User: An arginine on a helix of ferrous iron transport protein A, from an Actinomycetota bacterium, pairs with two aspartates of this antibody Fv.

Target: MDLSGTVKNTEEIEEKTVNPGDNKNISAHDTDKHENLKIIIPLAHTKQGKKYRIENINGGHCMNLRLNSLGIVPGDIVKVIYQGYGGPMTLAVKGAKIALGRGIAHKIEVSEQNF

Starting Fv: VH: QVQLVQSGAEVKKPGSSVKVSCKASGYSFNRHDIHWVRQAPGQGLEWIGYILILNGEAEYNQNFKDKATITADESTNTAYMELSSLRSEDTAFYFCARLELPDDYWGQGTTVTVSS VL: DIQLTQSPSSLSASVGDRVTMSCKSSQSLILPHFGINLFAWYQQKPGKAPKLLIYWADNLESGVPSRFSGSGSGTDFTLTISSLQPEDIATYYCHQDYSYDTFGGGTKLEIK

A model of the two together, with the target as the first chain:
């Protein structure tokens, strides 16, 4: 299976790397292959023009219901139409364009969707 | 549980620089942004800029582009703001904050005093 | 750049009074389609960091007394304290995060 491989970025708790080290070992890296390690990032940090799968929404009950009513639901695919960074970003969700502010976009976790 | 703890007060001479630190705890540092805000004595709040920790990229209020430099060190969960070419008008409280409303967390503030 | 203009710059009132203050934005703060205003009110006491009171124009932050309320939409916003208490002495700032961040100039509230 897989297919794998993508490395989860930048939590200090996760080691490593890369190499062997210890101990050295980093052993899972000697042969194989491919399983789906998802890299999960906040929607606020996504790149313009790319598609992402919504993995989790960390808003309160009312925020989550409102997002769900607009088609922003875990499991669904969205495309980042405009990434404003300092201002609203725009998503394409099932044919509609939806603008989100920076705070809301930080509460939505996504993974990169490749074809 | 989220905490932002800033470095202590600084007294500096005109023409020098200062680097204020903001140590974050209680959350995944590189999944959030850090903003800097100043408040001169008796004045209002003025947004300086922010840094996207994951990317290391900072953006600034145009009034501070030649004054402030915002950086971060993921290995220590610490953001920094350096002010260059200090003048007496840079005397102020400086706050770091997570401004991802409705979530809102502020450091305690750092006084920077610029005097001869 | 989005400018926020607060009025009045200072305000004096008695305990128990209903107090209002306003903030005007140079452009609309309504997030299209989603329908919220990216606008907030902060309270700041001397020597302290600002404290969030109201987010998205009219949502009361957890732990904030119910005598505080926000209203308005688009470009015109109001903070109301229904019955002023002594601990409400502070400076109040409006804030937008529609495009970067901007704070208003503040309204200093004093008790007579």
């Amino acid at each position: 299976m897989d297919l794998s491989g993508t490395v989860k970025n930048t939590e200090e708790i996760e080691e490593k790397t890369v190499n062997p080290g210890d101990n050295k070992n980093i052993s899972a890296h000697d042969t194989d292959k491919h399983e789906n390690l998802k890299i999960i990032i906040p929607l606020a940090h996504t790149k313009q023009g790319k598609k992402y799968r919504i993995e989790n929404i960390n808003g309160g009950h009312c925020m989550n219901l409102r997002l769900n009513s607009l088609g922003i639901v875990p499991g669904d695919i969205v495309k980042v139409i405009y990434q404003g960074y300092g201002g609203p970003m725009t998503l394409a969700v099932k044919g509609a364009k939806i603008a989100l502010g920076r705070g809301i976009a930080h509460k939505i976790e996504v993974s990169e969707q490749n074809f | 549980q989220v905490q932002l703890v800033q470095s202590g007060a600084e007294v500096k001479k005109p023409g020098s620089s200062v680097k204020v630190s903001c140590k974050a705890s209680g959350y995944s540092f590189n999944r959030h942004d850090i903003h800097w805000v100043r408040q001169a004595p008796g004045q209002g709040l003025e947004w300086i800029g922010y840094i996207l920790i994951l990317n290391g990229e900072a953006e600034y209020n145009q009034n501070f582009k030649d004054k402030a430099t915002i950086t971060a060190d993921e290995s220590t969960n610490t953001a920094y703001m350096e002010l260059s070419s200090l003048r007496s008008e840079d005397t102020a409280f400086y706050f770091c904050a997570r401004l991802e409303l409705p979530d809102d967390y502020w450091g305690q503030g750092t006084t920077v005093t610029v005097s001869s | 750049d989005i400018q926020l203009t607060q009025s009045p710059s200072s305000l004096s009132a008695s305990v128990g009074d209903r107090v209002t203050m306003s903030c005007k934005s140079s452009q609309s703060l309504i997030l299209p389609h989603f329908g919220i205003n990216l606008f907030a009110w902060y309270q700041q006491k001397p020597g302290k960091a600002p404290k969030l009171l109201i987010y998205w124009a009219d949502n009361l932050e957890s732990g904030v007394p119910s005598r505080f309320s926000g209203s308005g939409s688009g470009t015109d916003f109001t903070l109301t304290i229904s019955s002023l208490q002594p601990e409400d002495i502070a400076t109040y700032y409006c804030h937008q995060d529609y495009s970067y961040d901007t704070f208003g100039g503040g309204t200093k509230l004093e008790i007579k």

How should I read the site?

Expert: That arginine is R102. Nearby lie H45, H106, K107 and a hydrophobic patch around L67, L70 and L100. Numbering runs sequentially along each chain; binder residues carry VH or VL, and unlabelled ones are the target's. All structures and outcomes here are computed, not measured.

User: VH D33 hydrogen-bonds to H45 and H106, and VL P32 grazes A99. Does VH D33->E with VL P32->V favour binding or disfavour it?

Expert: It strongly disfavours predicted binding, and no reliable pose emerges. Glutamate may overreach the histidines, or the VL loop may need proline's rigidity.

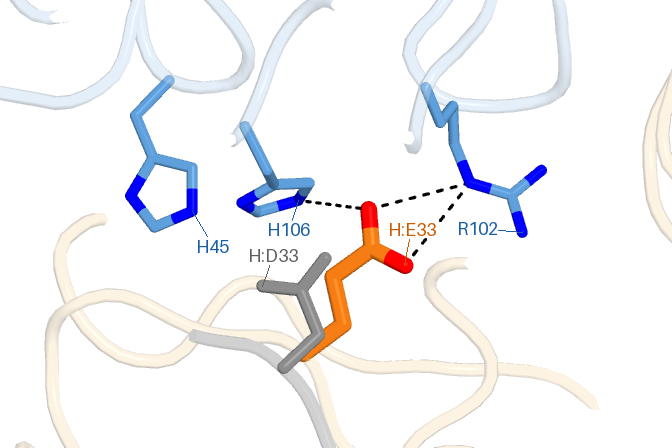
VH D33->E beside target H45, R102 and H106, with the old side chain gray, the new one orange and the target blue. Dashes in these pictures mark polar contacts in a single prediction; the text follows the consensus of the predictions, so the two can differ.

User: VH L54 rests on H45, and VH E100 on H106. Could VH L54->H with VH E100->Q weaken the interaction?

Expert: Unlikely; it should stay similar. The histidine adds hydrogen bonds to H45 and the glutamine still meets H106, without net gain, so the incumbent stays.

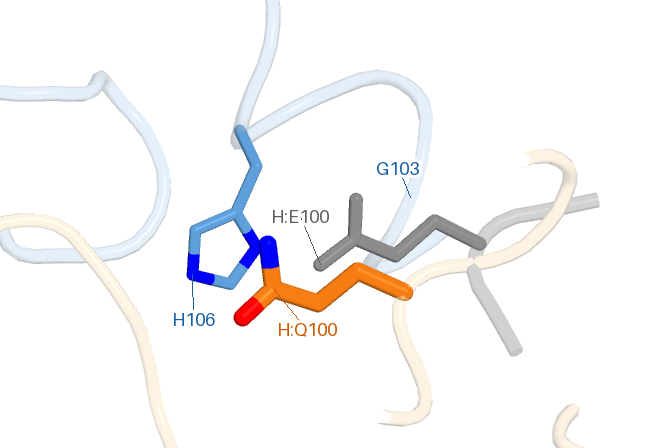
VH E100->Q with target G103 and H106.

User: VL F34 packs against R66, L67, L70, L100 and I104, while VL Y100 touches G86 and bonds to it backbone to backbone. How does VL F34->L with VL Y100->G fare?

Expert: It fares better in the predictions and becomes the incumbent. The leucine keeps L67, L70 and L100, and its backbone bonds to R66. The glycine preserves the G86 bond, which needs no side chain. Less bulk may improve the fit, though neither mutation can be credited alone.

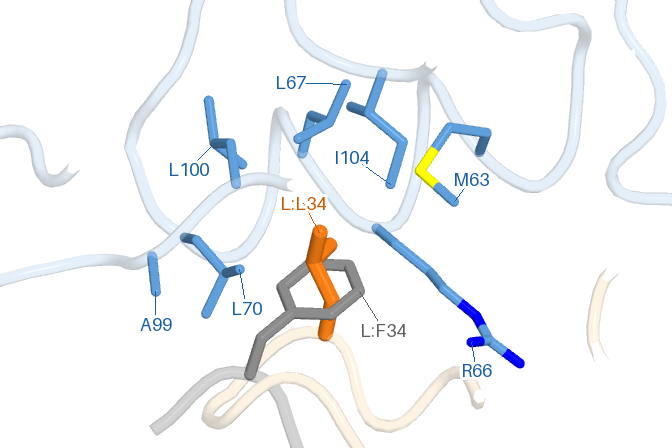
VL F34->L among target M63, R66, L67, L70, A99, L100 and I104.

User: VH G26 has no steady target contact. Before I order VH G26->S, does it hurt binding?

Expert: No, it is predicted to be essentially neutral. Serine also makes no lasting contact, which probably explains why. Glycine stays.

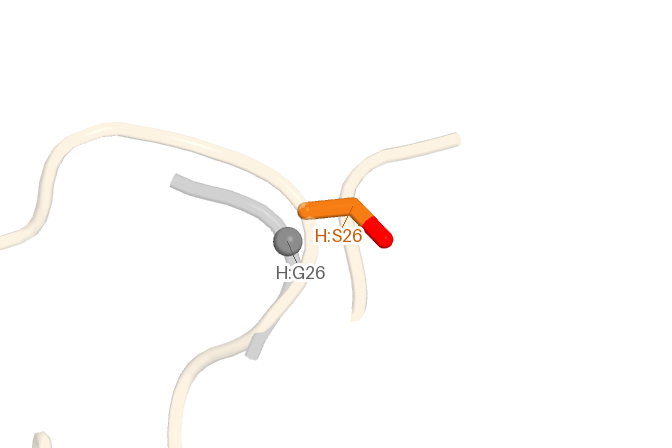
VH G26->S, with no target residue near enough to draw.

User: VH D103 salt-bridges K107 but sits near the like-charged E11. Does VH D103->L favour binding?

Expert: It heavily disfavours it in the model. Leucine finds no steady partner, the pose shifts, and hydrogen bonds to I40, H45 and R102 go. VH E100 takes over K107, yet the original bridge apparently matters more than any repulsion from E11.

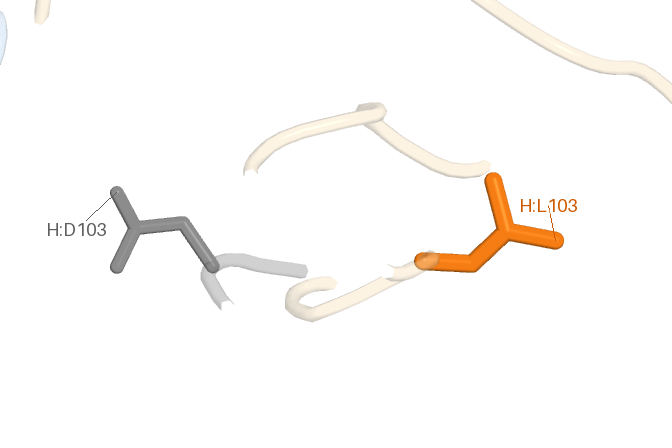
VH D103->L, with the old binder laid onto the new pose and no target residue near enough to draw.

User: VH S28 just brushes E11. Could VH S28->Q weaken the interaction?

Expert: Unlikely; it should stay about level. Glutamine makes no stable contact, so the position seems peripheral. The incumbent stands.

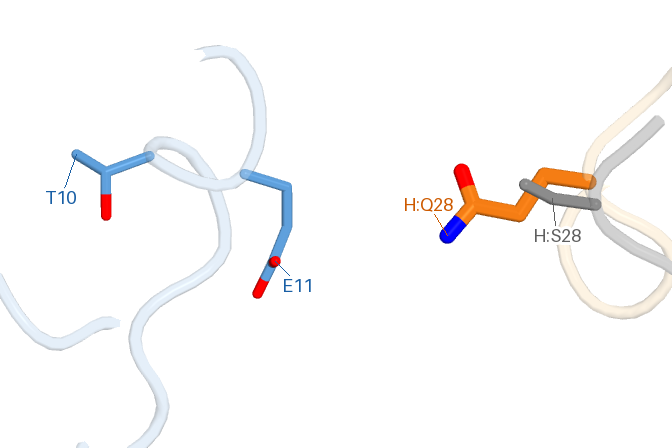
VH S28->Q near target T10 and E11.

User: VH L52 lies against H45 and Y85, and VL H33 against L70 and I98. How does VH L52->P with VL H33->N compare?

Expert: It is predicted to fare about equally, and is not kept. The pose shifts and proline only skims H45, while asparagine retains both contacts. New contacts between VH Y50 and G86 may offset the losses.

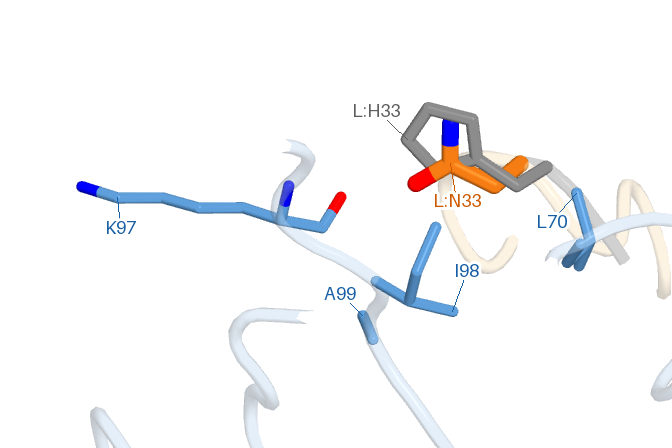
VL H33->N with target L70, K97, I98 and A99.

User: VH N55 lightly touches K47 and Y85. Would VH N55->P hurt binding?

Expert: No, it is predicted to help, and this mutant takes over. Proline only grazes K47, and the shifted pose loses some contacts, including the R66 bond. Contacts do not explain the gain; a stiffer loop might.

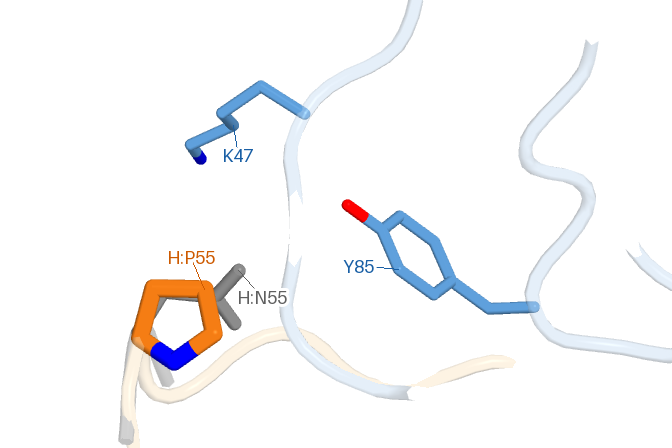
VH N55->P near target K47 and Y85.

User: VH D33 bonds to both histidines, and VH E59 leans on Y85. Does VH D33->N with VH E59->D favour binding?

Expert: It sharply disfavours predicted binding. Both new side chains barely reach the target, and R102 loses its bridge to VL D97 and its bond to VH L99. The missing charge or the shorter reach could be responsible.

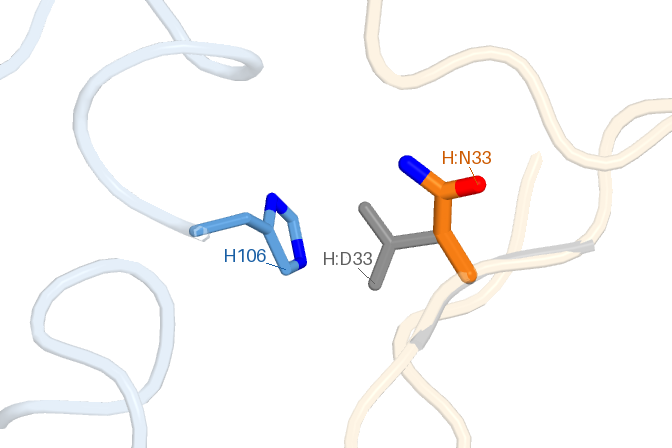
VH D33->N near target H106, with the old binder laid onto the new pose.

User: VL L31 packs against P88, A99 and L100, and VL D97 bridges to R102. Could VL L31->F with VL D97->F weaken the interaction?

Expert: Yes, it likely weakens it greatly, leaving no dependable pose. One ring may crowd leucine's niche, while the other cannot pair with arginine's charge.

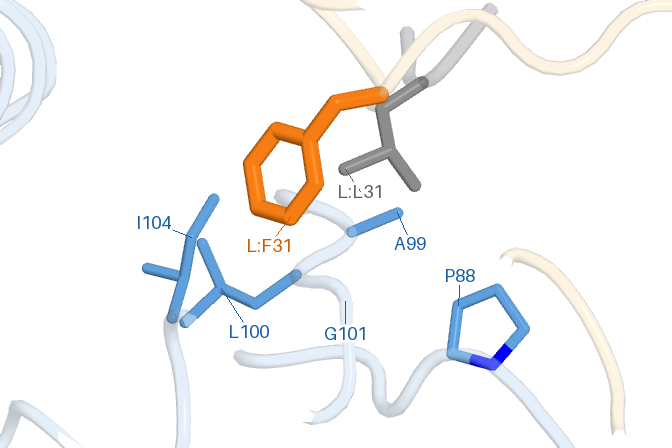
VL L31->F laid onto the earlier pose, with target P88, A99, L100, G101 and I104.

User: VH L52 contacts H45, and VL L34 covers L67, L70 and L100. How does VH L52->I with VL L34->H fare?

Expert: Far worse in the predictions, with no trustworthy pose. Polar histidine may suit those leucines poorly, though isoleucine's different branching could also contribute.

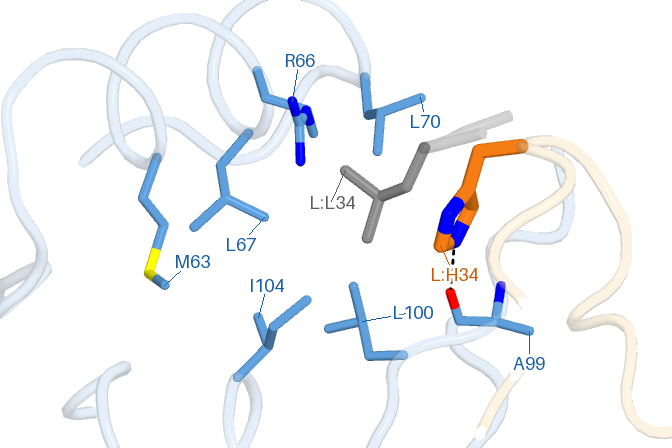
VL L34->H among target M63, R66, L67, L70, A99, L100 and I104.

User: What about VL L31->W alone, in that niche by P88, A99 and L100? Does it hurt?

Expert: Yes, predicted binding suffers badly, and the model cannot place the binder confidently. This single mutation suggests that the niche has no room for a large ring.

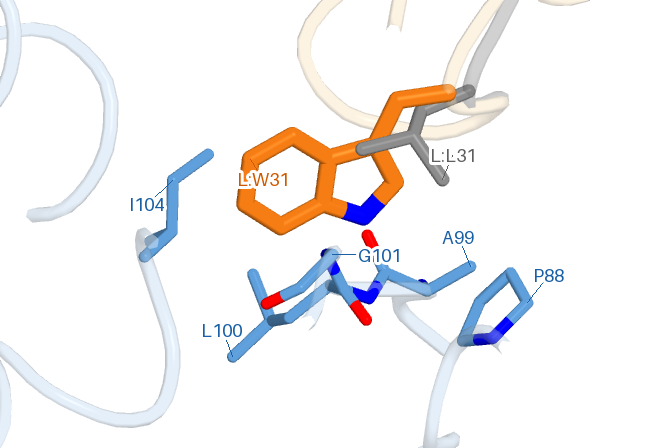
VL L31->W laid onto the earlier pose, with target P88, A99, L100, G101 and I104.

User: VH R31 touches P42 and bonds to the I40 backbone. Does VH R31->G favour binding when paired with VL L31->G, in the same niche as before?

Expert: The pair strongly disfavours computed binding, and no convincing pose appears. Stripping both side chains probably removes too much contact and may loosen the loops.

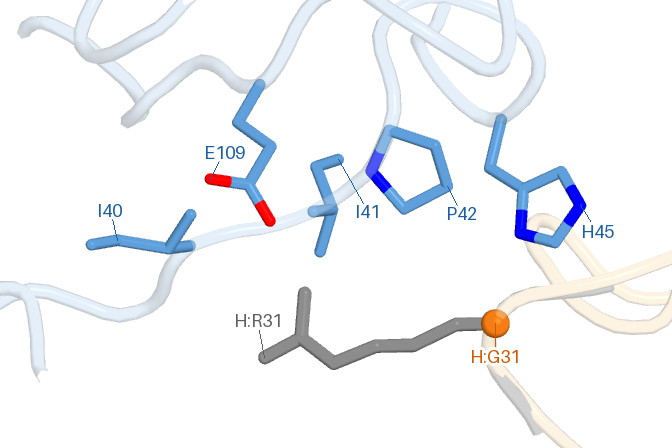
VH R31->G laid onto the earlier pose, with target I40, I41, P42, H45 and E109.

User: VH L52 sits on H45; VL H33 touches L70 and I98 and bonds to the K97 backbone. Could VH L52->P with VL H33->Q weaken the interaction?

Expert: Unlikely; it should strengthen it, and both mutations carry forward. The pose shifts, with proline barely meeting H45. Glutamine keeps histidine's contacts and adds a bond to the A99 backbone. Its reach may suit this strand better than asparagine's, but that earlier mutant also lacked VH P55, so the comparison is imperfect.

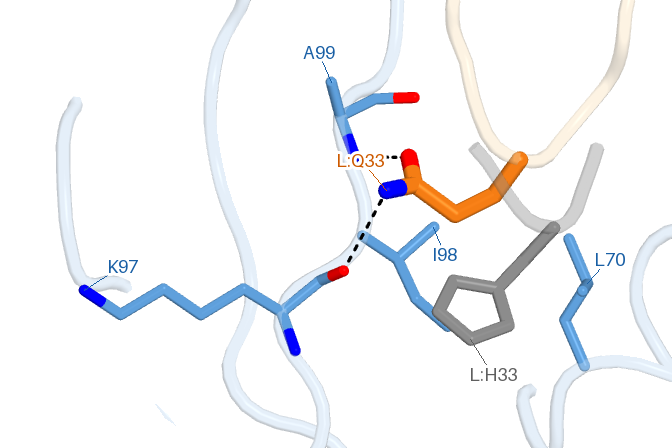
VL H33->Q with target L70, K97, I98 and A99.

User: VH D33 still bonds to H45 and H106, while VH D104 has no steady contact. How does VH D33->L with VH D104->E fare?

Expert: It is predicted to fare far worse. Leucine rests on R102 and cannot hydrogen-bond to the histidines. The glutamate still has no steady partner, so losing VH D33 is the likelier cause.

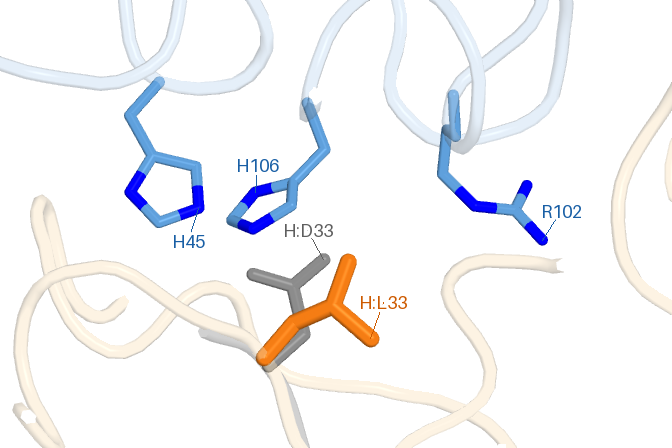
VH D33->L beside target H45, R102 and H106.

User: Which design comes out best, and what does this target want?

Expert: The best carries VH L52->P and N55->P with VL H33->Q, F34->L and Y100->G. Its predicted binding is far better than the start's, with a confidently modelled interface.

Final Fv: VH: QVQLVQSGAEVKKPGSSVKVSCKASGYSFNRHDIHWVRQAPGQGLEWIGYIPILPGEAEYNQNFKDKATITADESTNTAYMELSSLRSEDTAFYFCARLELPDDYWGQGTTVTVSS VL: DIQLTQSPSSLSASVGDRVTMSCKSSQSLILPQLGINLFAWYQQKPGKAPKLLIYWADNLESGVPSRFSGSGSGTDFTLTISSLQPEDIATYYCHQDYSGDTFGGGTKLEIK

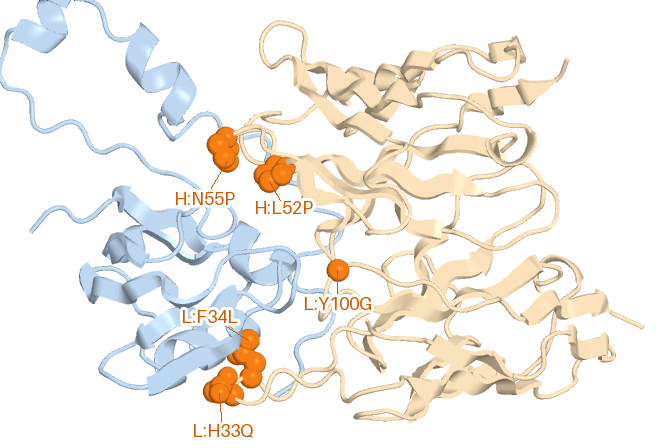
The final complex, with the target pale blue, the binder pale orange and side chains that differ from the start as orange spheres.

The predictions favour acids facing the basic helix: VL D97 and VL D101 at R102, and VH D103 at K107. They favour aspartate at VH 33 between H45 and H106, although every replacement there came with a second mutation. VH R31, now bridging E109, also belongs to this polar network.

The hydrophobic surface appears to suit leucine at VL 31 and VL 34, with glutamine at VL 33 bonding to the adjoining strand. Glycine suffices at VL 100 for backbone contact with the Y85–G86 loop, and proline is favoured at VH 55. The predictions argue against removing the anchoring acids or putting large rings at VL 31 and, less certainly, against glycine there or a polar residue at VL 34.